# Minibinder mutations against a Bacteroidota response regulator

The target is a response regulator from Bacteroidota.

Target sequence: MINKVLCIDDDQITLVLCEMVIKKAGFAAEVFTAKNGREGLAWFSAYFSKTNKSEKQDPPQLIFLDLNMPVMNGWDFLEDYLMKYADRLPDTKVVIISSTVNPEDFSRANRYEIVIDFINKPLTTEGLDDLMQHDQLKDFF

Starting binder: QPTELEQYMSQLNEEERAKAEKAFDDILEAYEALADGKSEEFKDKAKEIMKKYGGDVKFFQDIFAKAIKKVQNQ

Predicted complex (target, then binder):
């Protein structure tokens, strides 16, 4: 079981449903949510400001990232995250979740080494069961 | 910092929580219909959830109402 996941999506219904699916599948012990890319980055800013001792608080091992968000979209989040935090969190990976899977977004997502999958909404227990088999996640299960 | 779902679930007694958890499959099925653009199917499923589970899904009542209005405007 993954300890912590962070879900970043501007749709309140989507965030609630993702949390329900993640817990029902037994995919993660704790789920955190952010309503846009800026709140997603603020989560990591707060994480690093509160503690220098990682033994008591683990970062999220996985980020579920929506692309189409106001304020700061998913691509903008990903670029800023890579610049500010990713080197300090080498084990944190990203799964992009989108309402549409077009070739241009899919190709762009593949350019990011930390992006391990790109899946279509909605997130389902079946989709999470498939993620449990992913080479970079299977050791948690 | 608890999520909105965690705050809601923490206010439920054991019986109410068990009902809400049993409602999860039905709620996910409605969400799938909405995500697929099946607005009438979503509205029907949302009404059935409200009838079947009563107050145990009050948290979703406002969310479903907002989602239905969005679908009606398109």

All structures and binding outcomes here are computational predictions, and none has been measured.

## Glutamate 4 to arginine, glutamate 6 to proline, phenylalanine 59 to glycine

Binder Glu4 contacts target Gln12 and Lys35, Glu6 forms a salt bridge with target Lys23, and Phe59 packs against target Val16. This mutant is thought to be less able to bind than the starting baseline. It has no reliable pose. Charge reversal, a proline in helix 1 and the lost ring could each contribute.

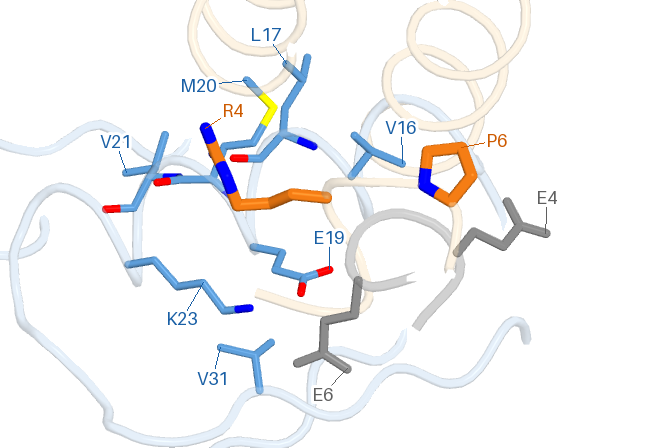
Glutamate 4 to arginine and glutamate 6 to proline, overlaid on the earlier pose near target Val16, Glu19 and Lys23, with old side chains gray, new ones orange and target residues blue. Only one of the repeated predictions is pictured each time, with dashes for its possible hydrogen bonds; the discussion ignores those that don't recur across predictions.

## Lysine 58 to proline

Lys58, in binder helix 4, makes no lasting target contact. The mutant looks like a better binder in the prediction and becomes the baseline. Pro58 makes none either, but binder Leu5 now reaches target Val16. Proline may stiffen the start of the helix, helping indirectly.

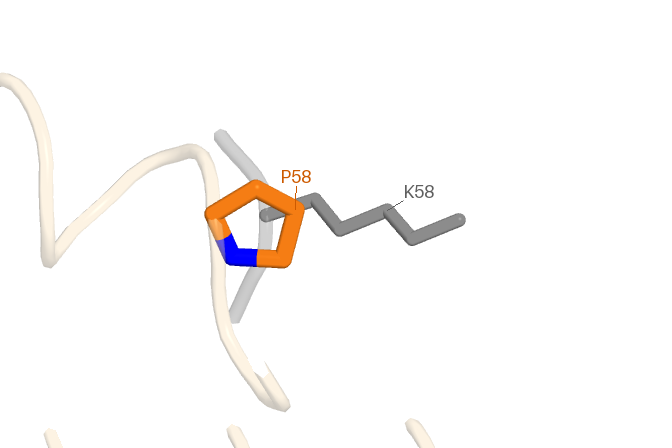
Lysine 58 to proline, with no target residue close enough to draw.

## Lysine 66 to leucine

Binder Lys66, further along helix 4, also lacks a steady contact. Much weaker binding is computed for this mutant. No dependable pose emerges, and the baseline's contacts do not explain why.

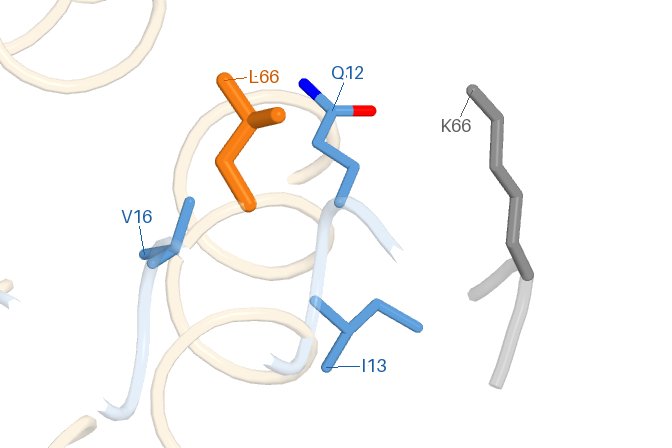
Lysine 66 to leucine, overlaid on the earlier pose near target Gln12, Ile13 and Val16.

## Leucine 5 to arginine, alanine 35 to threonine, alanine 67 to isoleucine

Binder Leu5 lies against target Val16, Glu19 and Met20, Ala35 meets target Pro122, and Ala67 grazes target Ile13. The predicted advantage goes heavily to the baseline. The mutant's placement is uncertain, perhaps because of added charge on a largely nonpolar patch or crowding at the alanine sites.

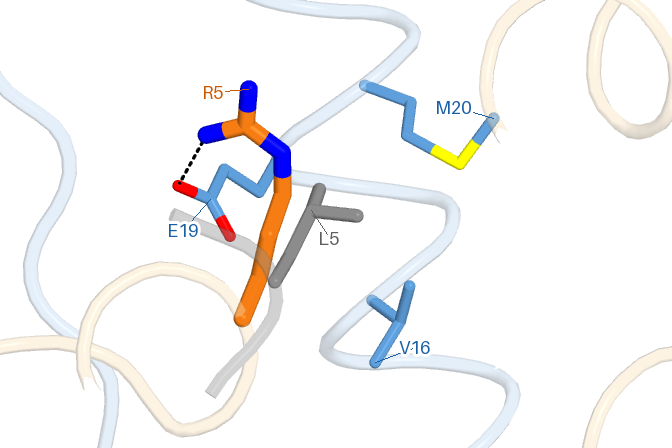
Leucine 5 to arginine beside target Val16, Glu19 and Met20.

## Phenylalanine 24 to leucine, glutamate 32 to serine

In binder helix 2, Phe24 covers target Leu17 and Met20, while Glu32 brushes target Pro122 and Thr124. This mutant may well bind less tightly than the baseline, according to the model. Leu24 keeps only Met20 and Ser32 has no steady partner, although binder Leu28 gains target Met20. Either shortened side chain could be responsible.

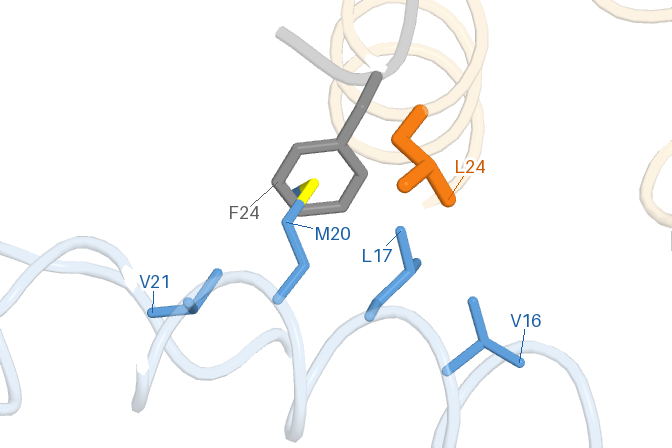
Phenylalanine 24 to leucine near target Leu17 and Met20.

## Phenylalanine 24 to glutamate, isoleucine 27 to histidine, lysine 70 to arginine

Binder Phe24 rests on target Leu17 and Met20, Ile27 skims Leu17, and Lys70 has no regular contact. The mutant is predicted to be better able to bind, and all three mutations carry forward.

The pose shifts. Glu24 retains Met20, His27 has no stable contact, and Arg70 forms a salt bridge with target Asp11 while packing against target Ile13. Binder Leu28 adds target Met20 and Lys24. The new charge pair may help, but no mutation is isolated.

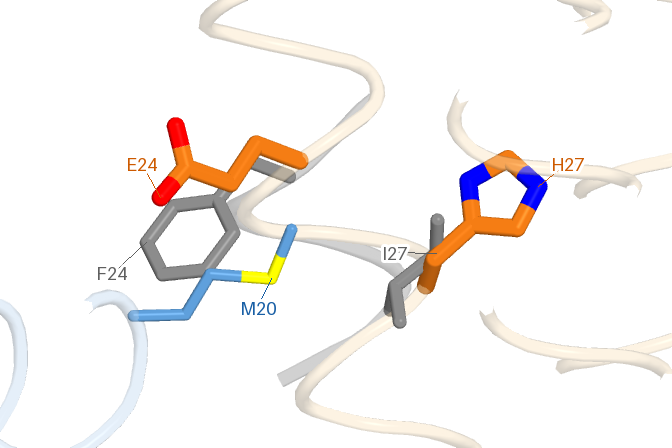
Phenylalanine 24 to glutamate and isoleucine 27 to histidine near target Met20, with the old binder overlaid on the new pose.

## Glutamate 32 to aspartate

Binder Glu32 now sits against target Thr124 and Thr125, hydrogen bonding to the latter's side chain and backbone. The mutant looks like a worse binder in the model. Asp32 loses these contacts despite keeping the charge, so being one carbon shorter probably leaves it out of reach.

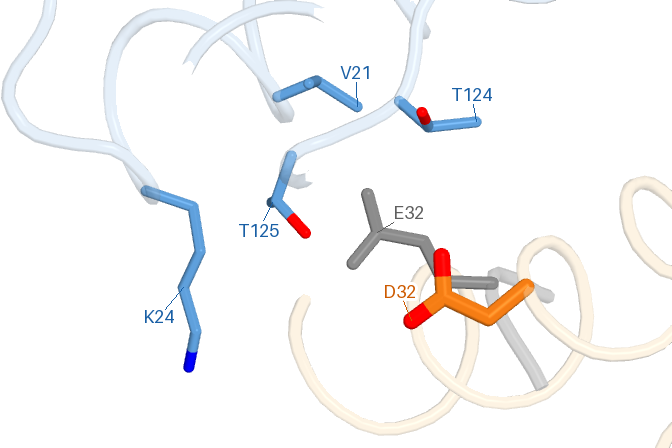
Glutamate 32 to aspartate near target Thr124 and Thr125.

## Leucine 5 to asparagine, arginine 70 to phenylalanine

Binder Leu5 touches target Glu19 and Met20, and Arg70 pairs with target Asp11. Computed binding is far weaker, with no trustworthy pose. Asparagine offers less nonpolar surface and phenylalanine cannot hydrogen bond to aspartate, so either could be costly.

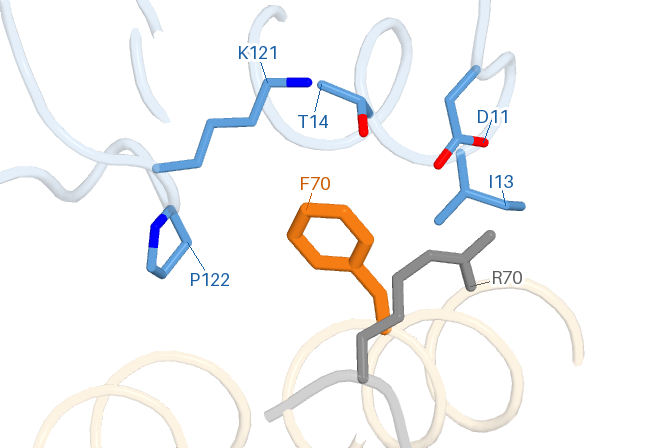
Arginine 70 to phenylalanine near target Asp11 and Ile13.

## Phenylalanine 59 to leucine

Phe59, in binder helix 4, packs against target Val16. The baseline holds a large predicted advantage. The mutant finds no convincing pose. Leucine is still hydrophobic, which suggests that the ring's size or flat shape matters.

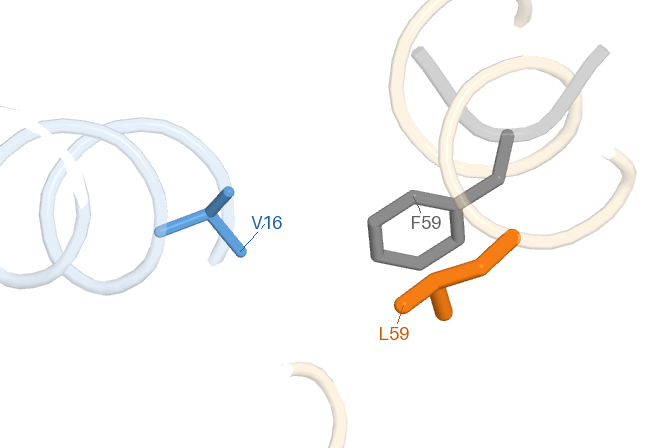
Phenylalanine 59 to leucine beside target Val16.

## Threonine 3 to histidine

Thr3, in the loop before binder helix 1, hydrogen bonds to and leans on target Glu19. Taken alone, this mutation is expected to make binding much less tight. The pose is unresolved. A bulky imidazole probably cannot reproduce the close fit of threonine's hydroxyl.

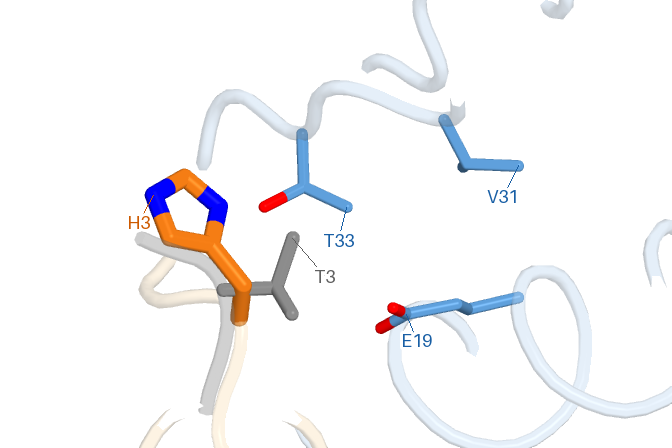
Threonine 3 to histidine, overlaid on the earlier pose near target Glu19, Val31 and Thr33.

## Arginine 70 to glutamine

Binder Arg70 contacts target Asp11 and Ile13. The mutant is thought to be about as able to bind as the baseline, which stays. Gln70 hydrogen bonds to Asp11 and loses Ile13, suggesting that a neutral donor can replace the charge.

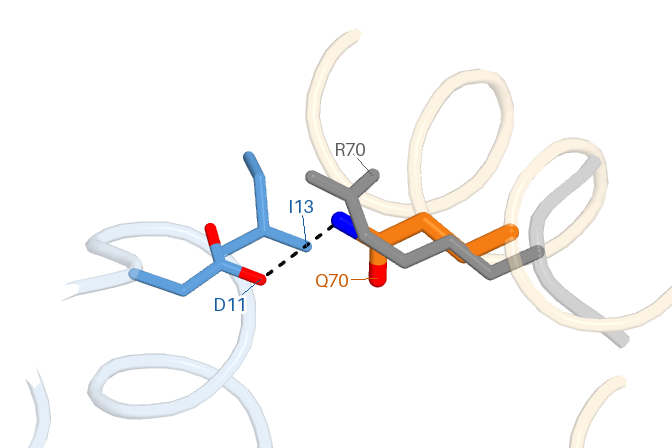
Arginine 70 to glutamine beside target Asp11 and Ile13.

## Glutamate 4 to alanine, leucine 5 to tryptophan, aspartate 25 to glycine

Binder Glu4 hydrogen bonds to target Gln12, Leu5 contacts target Glu19 and Met20, and Asp25 just reaches target Lys24. The model makes this mutant look like a far worse binder, without a credible pose. A lost hydrogen bond, an oversized ring and a helix loosened by glycine are all possible causes.

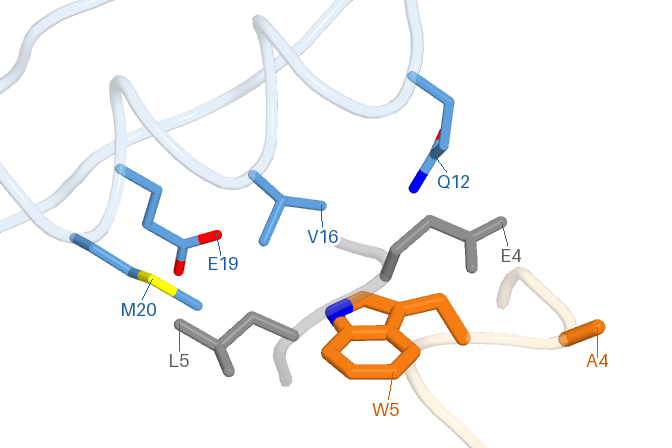
Leucine 5 to tryptophan and glutamate 4 to alanine, overlaid on the earlier pose near target Gln12, Glu19 and Met20.

## Leucine 28 to isoleucine, phenylalanine 60 to leucine

Binder Leu28 nestles against target Met20, Val21 and Lys24, and Phe60 also meets Met20. Much tighter binding is computed, and this mutant becomes the baseline.

Ile28 keeps all three partners, while Leu60 only grazes Met20. Binder Ile63 and Lys66 gain contacts with target Gln12, as a few others are lost. Repacking around Met20 may seat the helices better, but the contacts do not explain the size of the gain or which mutation supplies it.

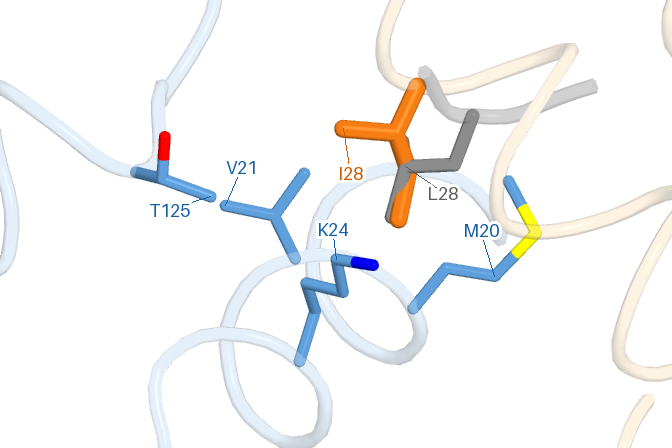
Leucine 28 to isoleucine near target Met20, Val21 and Lys24.

## Glutamate 6 to glutamine, glutamate 48 to lysine

Binder Glu6 pairs with target Lys23 but lies near the like-charged target Glu19. Glu48, in binder helix 3, has no steady contact. The predicted result is roughly a tie, so the baseline stays. Gln6 hydrogen bonds to Glu19 and the backbone of target Val31, perhaps offsetting the lost salt bridge. Lys48 remains uninvolved.

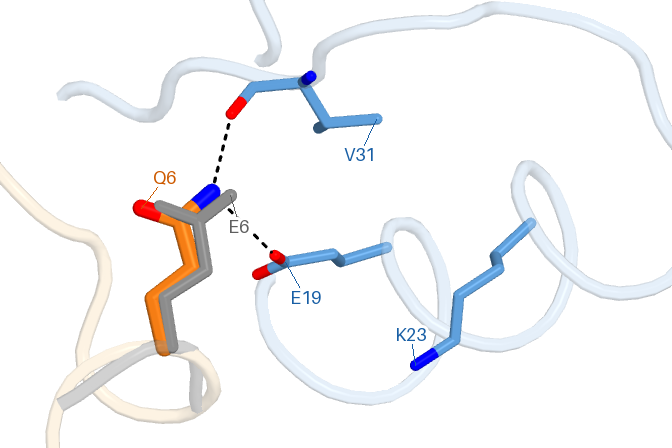
Glutamate 6 to glutamine near target Glu19, Lys23 and Val31.

## Isoleucine 28 to asparagine, glutamate 32 to glutamine, lysine 66 to valine

Binder Ile28 contacts target Met20, Val21 and Lys24, Glu32 hydrogen bonds to target Thr125, and Lys66 meets target Gln12 and Ile13. The prediction is that this mutant may well bind far less tightly. It has no reliable pose. Polar asparagine seems ill suited to the Met20 patch, though the other mutations may also weaken hydrogen bonding.

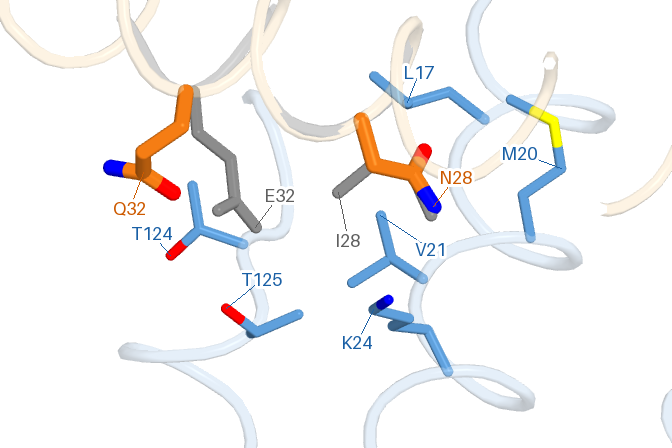
Isoleucine 28 to asparagine and glutamate 32 to glutamine, overlaid on the earlier pose near target Met20, Val21 and Thr125.

## Tyrosine 31 to phenylalanine, lysine 45 to leucine, valine 57 to alanine

Binder Tyr31 rests on target Leu17, while Lys45 and Val57 have no lasting contacts. The mutant is predicted to be much less able to bind. It docks differently, with Phe31 on target Ile13, Leu17 and Met20, Leu45 on Met20, and Ala57 brushing target Gln12 and Val16. The added nonpolar surface may encourage a poorer arrangement.

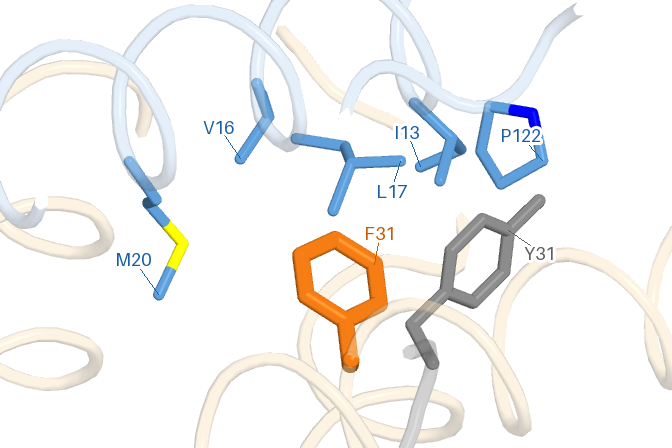
Tyrosine 31 to phenylalanine near target Ile13, Leu17 and Met20.

## Glutamate 6 to glutamine

Binder Glu6 sits between target Lys23 and Glu19. In the model, this mutant looks neither better nor worse than the baseline, which stays. Gln6 again hydrogen bonds to Glu19 and the target's Val31 backbone, so the trade appears even without the mutation at position 48.

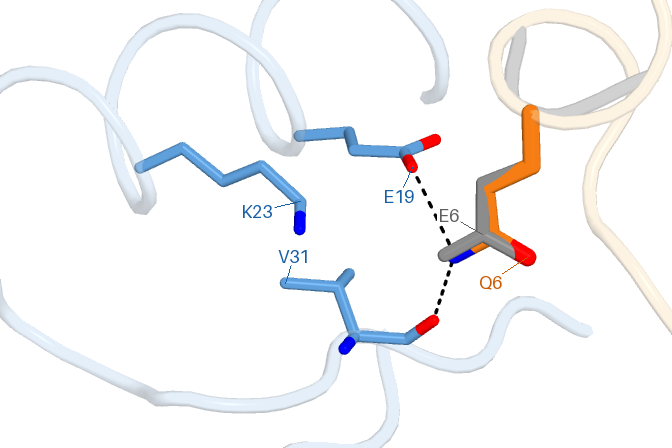
Glutamate 6 to glutamine beside target Glu19, Lys23 and Val31.

## The resulting design

The best design carries Glu24, His27, Ile28, Pro58, Leu60 and Arg70. It is predicted to bind far better than the starting binder, with a confidently modelled interface.

Final sequence: QPTELEQYMSQLNEEERAKAEKAEDDHIEAYEALADGKSEEFKDKAKEIMKKYGGDVPFLQDIFAKAIKRVQNQ

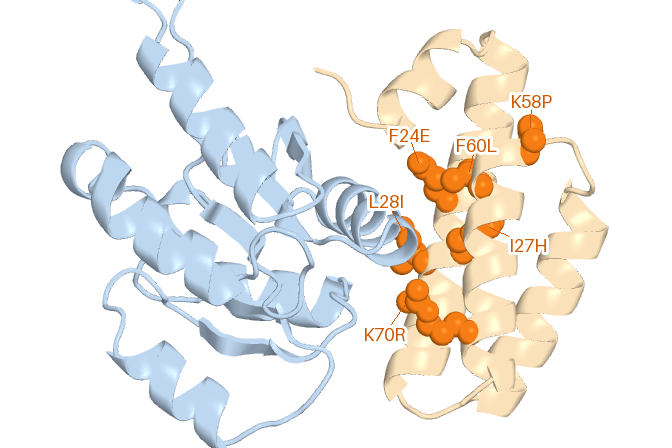
The final complex, with the target pale blue, the binder pale orange and side chains that differ from the start as orange spheres.

## What the target wants

The predictions favor well-fitted nonpolar side chains along the target helix bearing Ile13, Val16, Leu17, Met20 and Val21. On the binder, that means an aromatic ring at 59 and isoleucine at 28, the latter tested together with Leu60. Tyr31, Ile63 and Ala67 complete the patch.

Around it, they favor polar groups of the right reach: binder Thr3 for target Glu19, Glu32 for target Thr125, and arginine or glutamine at 70 for target Asp11. Binder Glu4 and Lys66 hydrogen bond to target Gln12. Position 6 accepts glutamate or glutamine, and proline at 58 helps without a steady contact.

The predictions argue against histidine at binder position 3, aspartate at 32, and leucine at 59 or 66. Replacing Leu5 also fares badly each time, though always alongside other mutations.